# Nanobody substitutions against YoeB

The target is the putative mRNA interferase YoeB from Bacteroidota: MGKYSVELVGTSKEDLQKIHKSGNKAIIKKIEALFLELSEHPQTGTGKPERLKNLPDMWSRRLDKKNRLLYTISEDLVVVYVVSLQGHYDDK

The starting nanobody, numbered sequentially along its chain: QVQLQESGGGSVQPGGSLTLSCAASGYTDGIIQTGWFRQAPGKENEGVAAIFSGSRVTTYADSVKGRFTISRDNAKDTVYLRMNSLKPEDTAIYYCASSYSFSYRPEYFDYWGQGTQVTVSS

Predicted structure:
Amino acid sequence: MGKYSVELVGTSKEDLQKIHKSGNKAIIKKIEALFLELSEHPQTGTGKPERLKNLPDMWSRRLDKKNRLLYTISEDLVVVYVVSLQGHYDDK
Amino acid sequence: QVQLQESGGGSVQPGGSLTLSCAASGYTDGIIQTGWFRQAPGKENEGVAAIFSGSRVTTYADSVKGRFTISRDNAKDTVYLRMNSLKPEDTAIYYCASSYSFSYRPEYFDYWGQGTQVTVSS
Repeated sequence: MGKYSVELVGTSKEDLQKIHKSGNKAIIKKIEALFLELSEHPQTGTGKPERLKNLPDMWSRRLDKKNRLLYTISEDLVVVYVVSLQGHYDDK
Repeated sequence: QVQLQESGGGSVQPGGSLTLSCAASGYTDGIIQTGWFRQAPGKENEGVAAIFSGSRVTTYADSVKGRFTISRDNAKDTVYLRMNSLKPEDTAIYYCASSYSFSYRPEYFDYWGQGTQVTVSS
């Protein structure tokens, strides 16, 4: 059971900075809780983890009604790459 | 651009206590994790303790659990490491580091202080 590093890539760093500046403490705490889960068991946990239909290596966790945390998993490097914190991919 | 400044290092006898401080300045929005690493002569950099910015959930290396306490004063953008029951093996340069990422590995931390020496000897 390796410990995954959770690295922000893509737009996620800027997304996190915007969320932090907005003062939304509840979302920040949710993100931190999800980062802990991703570091231990990236395919299970809260926020309805699921693979995206049209992006087969991409995973999703719900942050709130409008926002998702999108990520990929590298088993070789033992890293979870968080790509976006404001993406919306459940819209069909 | 974040700048980190450690303080509080020094020399103590075994069993003594020290408190390190890490003051952050610059654009700190989005920093999720702040922690302490240490490097003893001839050894690799190792994680000591870390704290989340929002939830203040803490993590510790097994070698320091029960002896060290990390805490955060959000109003000052300052993180503290209270070190009790110090042993000679705690002798090292202690570095404050912060990150937009969550990791125990030093290569995933984005900003680093210059370090402060802690020496535990008779």

All structures and changes in binding described here are computed predictions, not measurements.

## Glycine 30 to arginine

In the starting design, our reference, CDR1 residue Gly30 hydrogen-bonds through its backbone to the target's His20. What happens when it becomes a long, charged arginine?

The candidate is far less likely to bind, by the model, and is dropped. No reliable binding arrangement emerges, perhaps because this close backbone approach leaves little room for a side chain.

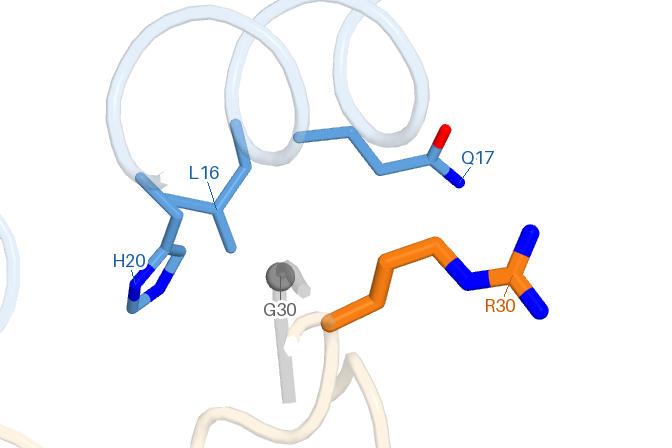
Glycine 30 to arginine near the target's Leu16, Gln17 and His20, with the old side chain gray, the new one orange and target residues blue. Throughout, dashed lines are the polar contacts of just the one model drawn; the text follows the consensus of the predictions, so the two can differ.

## Aspartate 29 to tyrosine

Next door, the binder's Asp29 only grazes the target's Gln17, His20 and Lys21. How does an aromatic ring compare?

It comes out ahead in the prediction and becomes the reference. Tyr29 rests against His20 and Lys21, probably covering this helix surface better than a short carboxylate can.

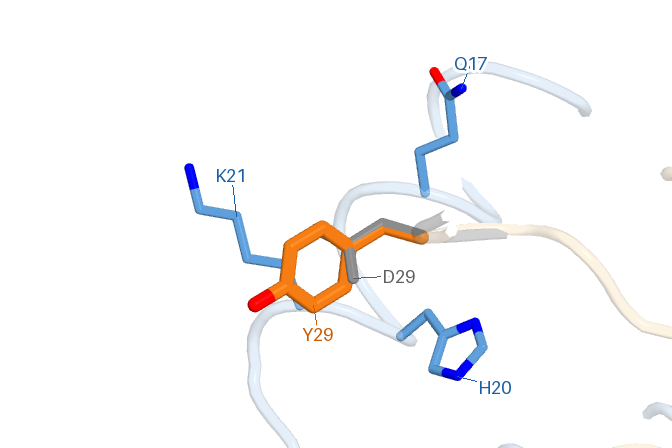
Aspartate 29 to tyrosine beside the target's Gln17, His20 and Lys21.

## Serine 55 to phenylalanine

Ser55, in CDR2, hydrogen-bonds to the target's Glu32 through both backbone and side chain. Can phenylalanine take its place?

The substitution is predicted to diminish binding sharply and is rejected. The ring lies against the target's Glu32 and Ala33, but both hydrogen bonds vanish, as does the bond from the binder's Ser101 to the target's Leu8. Nonpolar contact seems a poor exchange for them.

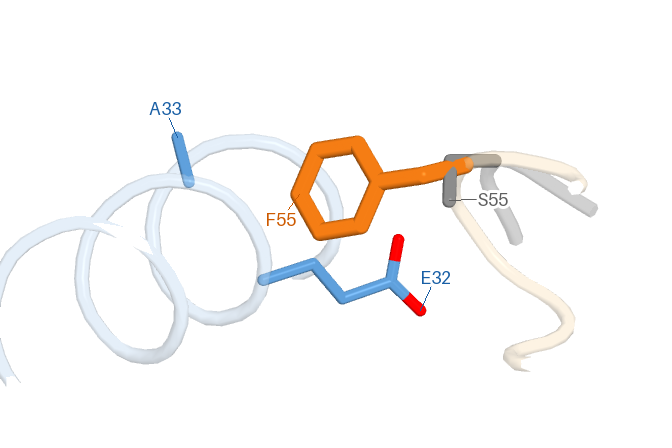
Serine 55 to phenylalanine by the target's Glu32 and Ala33, with the old binder laid onto the new pose.

## Tyrosine 108 to leucine

Tyr108, in CDR3, lies across Ser5 and Glu7 on a target strand. Does its ring matter?

Predicted binding is about the same with leucine, and the reference stays. Leu108 keeps the Glu7 contact and gives up Ser5, suggesting that the ring is dispensable.

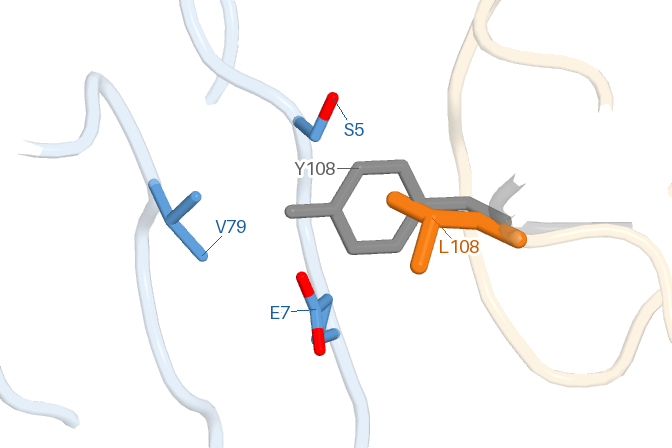
Tyrosine 108 to leucine near the target's Ser5, Glu7 and Val79.

## Glycine 30 to leucine, isoleucine 31 to phenylalanine, glycine 54 to serine, tyrosine 108 to glutamine

Gly30 bonds to the target's His20, which Ile31 brushes. Gly54 makes a backbone hydrogen bond to the target's Glu32, and Tyr108 covers its Ser5 and Glu7. How do these substitutions fare together?

The candidate comes out far behind in the prediction and is discarded. The model cannot place it with confidence. Losing Gly30 is a plausible cause, given the arginine result, but no substitution is isolated.

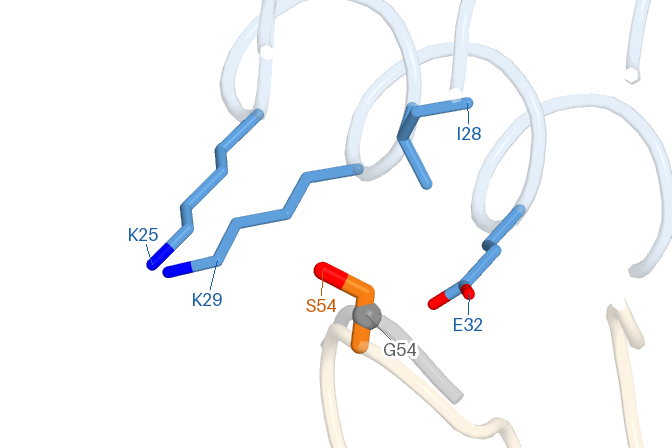
Glycine 54 to serine near the target's Lys25, Ile28, Lys29 and Glu32.

## Tyrosine 29 to aspartate, isoleucine 31 to glutamine, phenylalanine 52 to leucine, tyrosine 108 to arginine

Tyr29 leans on the target's His20 and Lys21, Ile31 skims its His20, Phe52 meets its Glu32, and Tyr108 its Ser5 and Glu7. What does this mixture do?

By the model, it is much less likely to bind, and the reference stands. Arg108 forms a salt bridge with Glu7, Leu52 still meets Glu32, and Gln31 remains marginal. However, Asp29 hardly reaches the helix and Gly30 loses its hydrogen bond. The loosened CDR1 may outweigh the new charge pair.

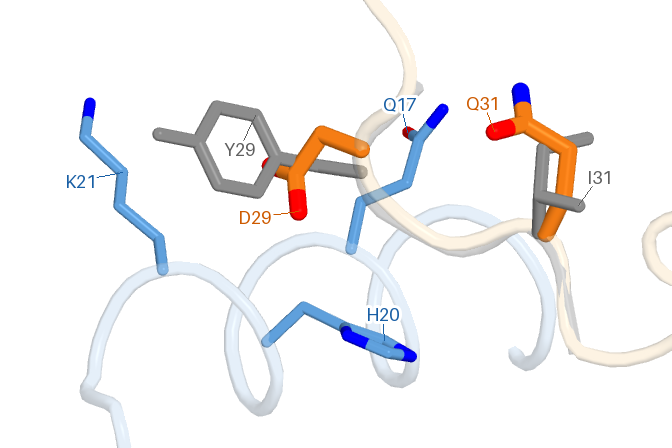
Tyrosine 29 to aspartate and isoleucine 31 to glutamine by the target's Gln17, His20 and Lys21.

## Tyrosine 104 to tryptophan

The binder's Tyr104 touches Met1 and Gly2 at the start of the target chain. Does a larger ring change anything?

The prediction puts this candidate about level, so it is not adopted. Trp104 touches only Met1, and the extra ring area apparently finds little to cover.

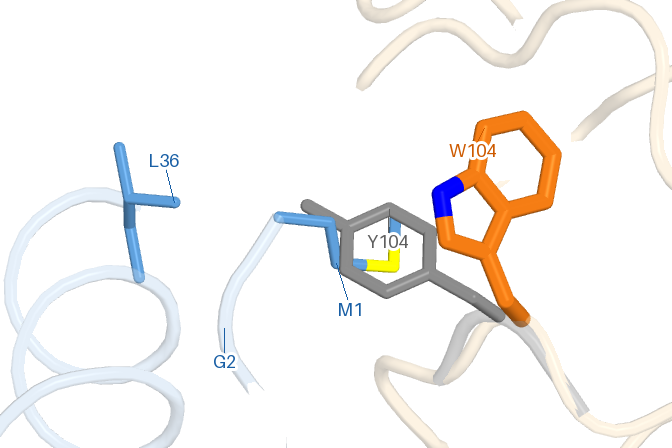
Tyrosine 104 to tryptophan near the target's Met1, Gly2 and Leu36.

## Serine 55 to glutamate

Back in CDR2, Ser55 hydrogen-bonds to the target's Glu32. What if its replacement is polar?

Glutamate is predicted to diminish binding greatly and is left behind. Glu55 makes no lasting target contact, and like charges probably repel. Together with phenylalanine, this suggests that the site wants a small hydrogen-bond donor.

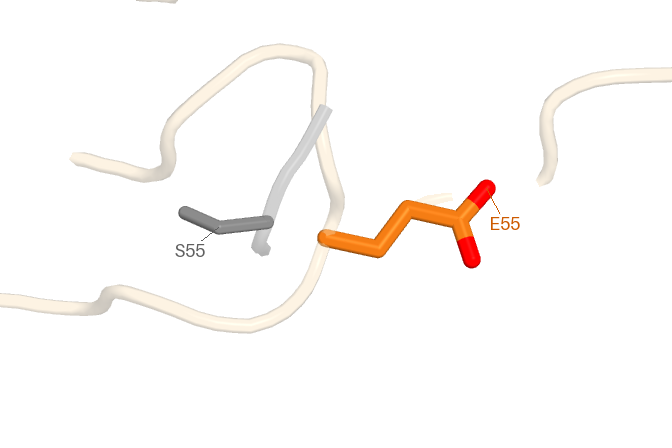
Serine 55 to glutamate, with the old binder laid onto the new pose and no target residue close enough to draw.

## Tyrosine 29 to aspartate, glycine 54 to threonine, serine 103 to lysine, tyrosine 104 to phenylalanine

Tyr29 contacts the target's His20 and Lys21, and Gly54 its Glu32. Ser103 hydrogen-bonds to the target's Ser5, while Tyr104 touches its Met1 and Gly2. Where does changing them all lead?

The candidate lands far behind in the prediction and is set aside. It finds no convincing position on the target. Asp29 undoes an earlier gain and lysine removes a hydrogen-bonding hydroxyl, but their effects cannot be separated from the others.

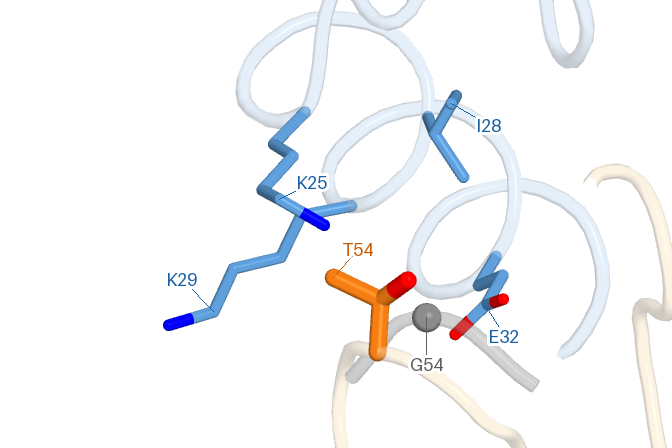
Glycine 54 to threonine near the target's Lys25, Ile28, Lys29 and Glu32.

## Arginine 105 to glutamine

Arg105, in CDR3, hydrogen-bonds to the target's Ser5 and the backbone of its Val78. How much rests on those bonds?

Very little, it seems: predicted binding is essentially unchanged, and the reference is kept. Gln105 merely brushes Ser5. The arginine's bonds may only just repay the cost of displacing water and immobilizing a flexible side chain.

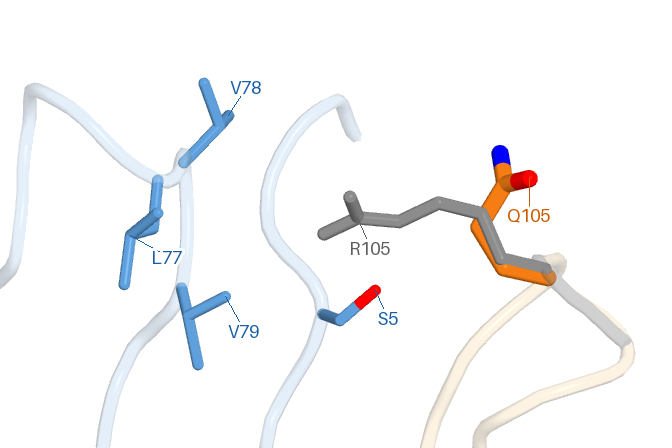
Arginine 105 to glutamine near the target's Ser5, Leu77, Val78 and Val79.

## Phenylalanine 52 to tyrosine, serine 55 to leucine, tyrosine 100 to tryptophan, serine 101 to aspartate

Phe52 and Ser55 both engage the target's Glu32. Tyr100 lies against its Lys13, and Ser101 hydrogen-bonds to its Leu8 backbone. Can these positions take larger residues?

Together they make a candidate far less likely to bind, by the model, and none is kept. No dependable complex is predicted. Replacing Ser55 has been costly on its own and could suffice, leaving the other substitutions unjudged.

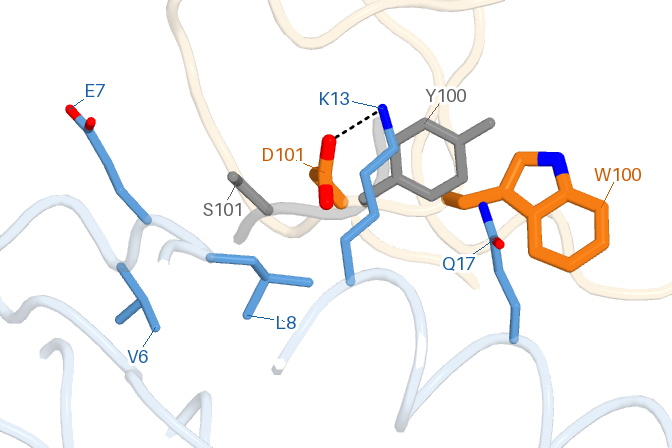
Tyrosine 100 to tryptophan and serine 101 to aspartate near the target's Val6, Glu7, Leu8, Lys13 and Gln17.

## Glycine 30 to histidine

Gly30 still makes its backbone bond to the target's His20. Does a compact ring behave differently from arginine?

This candidate also comes out far behind in the prediction, and glycine stays. The new histidine touches the target's Gln17, but the backbone bond is gone. A side chain here probably disturbs the loop's shape or its close approach to the helix.

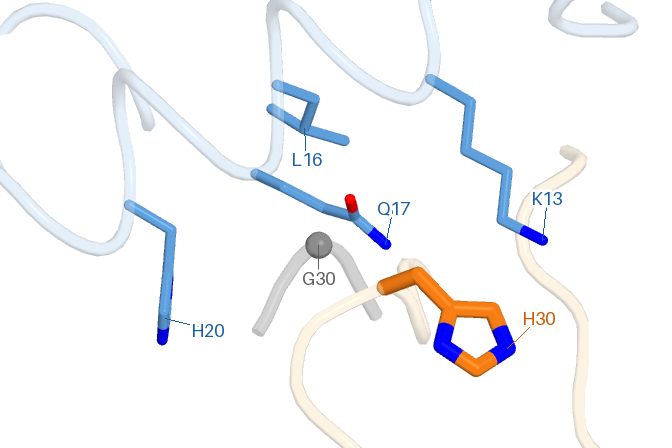
Glycine 30 to histidine near the target's Lys13, Leu16, Gln17 and His20.

## Tyrosine 100 to asparagine

The binder's Tyr100 sits against the target's Lys13. Will a short amide serve?

Asparagine is predicted to diminish binding and is not retained. Asn100 still touches Lys13, and the binder's Tyr27 gains a hydrogen bond to the target's Lys21, so the contacts do not explain the loss. A ring may simply cover lysine's hydrocarbon stretch better.

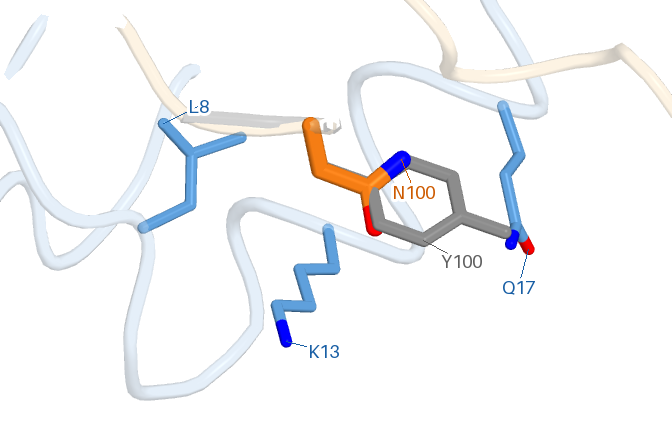
Tyrosine 100 to asparagine near the target's Leu8, Lys13 and Gln17.

## Glycine 54 to valine

The binder's Gly54 offers only a backbone hydrogen bond to the target's Glu32. What does a branched, nonpolar side chain do here?

It is predicted to boost binding, and this candidate becomes the reference. Val54 keeps the bond and nestles against the target's Lys25, Ile28 and Lys29, apparently filling spare room. Serine and threonine appeared here only alongside other substitutions, so those candidates never showed that glycine was required.

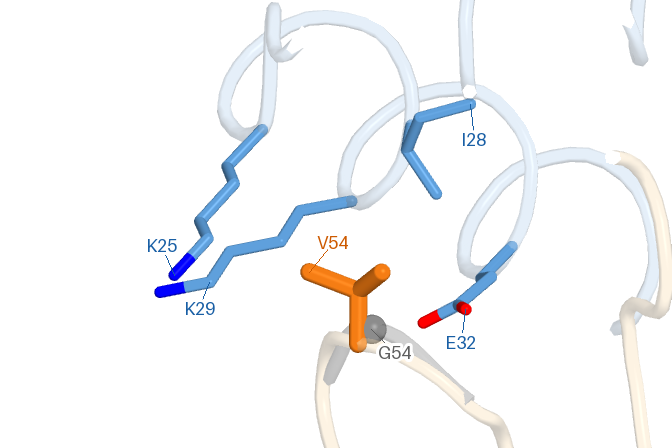
Glycine 54 to valine among the target's Lys25, Ile28, Lys29 and Glu32.

## Tyrosine 29 to histidine, glycine 30 to valine, phenylalanine 102 to proline

Tyr29 and Gly30 hold the target's helix around His20. Phe102 pairs backbone to backbone with the target's Val6 and presses against its Val6, Phe35, Leu36 and Ser39. How does the interface respond?

The candidate is much less likely to bind, by the model, and is rejected. His29 scarcely reaches the target, and Val30 bonds to the target's Gln17 instead of His20. Pro102, lacking a backbone NH, loses the pairing with Val6 and no longer reaches Leu36 or Ser39. Any of these could contribute.

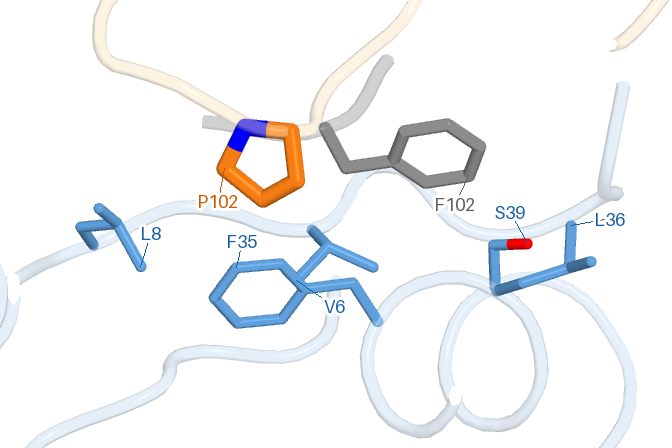
Phenylalanine 102 to proline near the target's Val6, Leu8, Phe35, Leu36 and Ser39.

## Phenylalanine 52 to leucine, phenylalanine 102 to tyrosine, tyrosine 104 to leucine, arginine 105 to lysine

Phe52 touches the target's Glu32, and Phe102 occupies the patch around its Val6 and Phe35. Tyr104 meets the target's Met1, while Arg105 bonds to its Ser5 and Val78. What is the combined effect?

The candidate comes out ahead in the prediction and is the new reference. Tyr102 preserves the phenylalanine's contacts and adds Met1. Both leucines keep their predecessors' partners, while Lys105 only grazes Ser5. The longer reach of Tyr102 may help, though the gain can be credited only to the group.

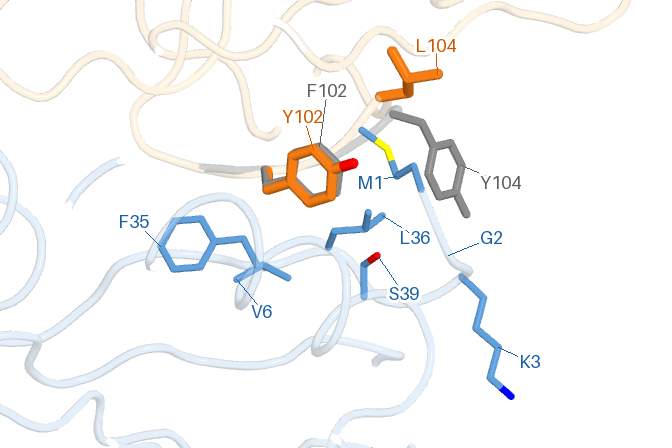
Phenylalanine 102 to tyrosine and tyrosine 104 to leucine near the target's Met1, Val6, Phe35, Leu36 and Ser39.

## Leucine 52 to glycine

The binder's Leu52 now lies against the target's Glu32. Does this position need a side chain?

Removing it is predicted to diminish binding severely, so leucine remains. Gly52 hardly contacts Glu32, and the binder's Ser101 loses its bond to the target's Leu8. Nonpolar bulk here probably supports the surrounding loops as well as touching the target.

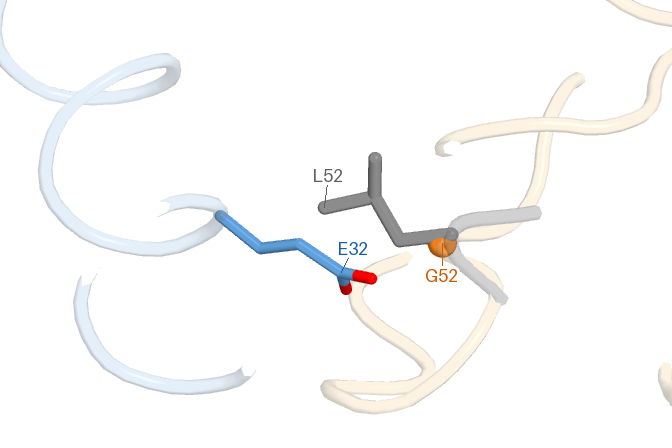
Leucine 52 to glycine beside the target's Glu32.

## Glutamine 33 to leucine, threonine 58 to alanine, phenylalanine 109 to tyrosine

Gln33, in CDR1, brushes the target's Met1, while Thr58 in CDR2 and Phe109 in CDR3 make no sustained target contact. Do such peripheral positions matter?

The candidate is more likely to bind, by the model, and is carried forward. The new residues are just as peripheral, so their own contacts do not explain the gain. Elsewhere, the binder's Ser53 gains a hydrogen bond to the target's Glu32 and Ser55 meets its Lys29, while the binder's Ile32 leaves Glu32. The group may subtly reposition CDR2.

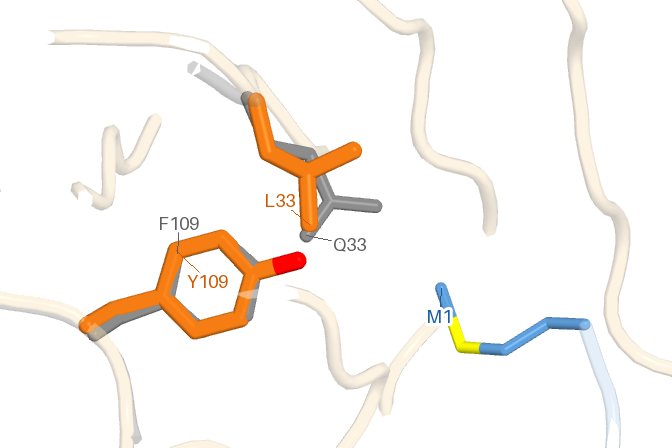
Glutamine 33 to leucine and phenylalanine 109 to tyrosine, with the target's Met1.

## What YoeB wants from a binder

That last candidate is the best overall, with a confidently modelled interface, and comes out far ahead of the starting design in the prediction.

Its sequence is: QVQLQESGGGSVQPGGSLTLSCAASGYTYGIILTGWFRQAPGKENEGVAAILSVSRVATYADSVKGRFTISRDNAKDTVYLRMNSLKPEDTAIYYCASSYSYSLKPEYYDYWGQGTQVTVSS

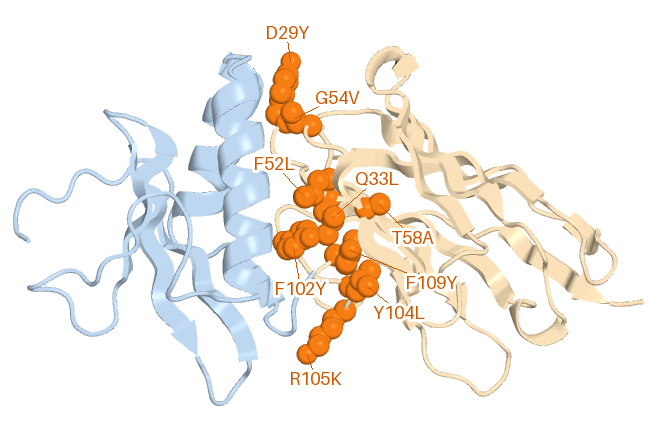
The final complex, with the target pale blue, the binder pale orange and side chains that differ from the start shown as orange spheres.

In CDR1, the predictions favor tyrosine at 29 against the target's His20 and Lys21, with glycine at 30 preserving the backbone bond to His20. Nonpolar Ile32, never varied, covers the target's Leu16 and Phe35.

In CDR2, they favor serines at 53 and 55 hydrogen-bonding to the target's Glu32, leucine or phenylalanine at 52, and valine at 54 against the target's Ile28 and Lys29.

In CDR3, they favor a ring at 100 over the target's Lys13 and another at 102 in the patch formed by its Val6, Phe35 and Leu36. Ser101, the backbone of 102 and Ser103 hydrogen-bond along the target's strand, though none is tested alone. Positions 104, 105 and 108 appear more tolerant.

The predictions argue against side chains at 30, bulk or negative charge at 55, and shrinking 52 to glycine or 100 to asparagine. Proline at 102 is also suspect, because it disrupts backbone pairing with the target's Val6.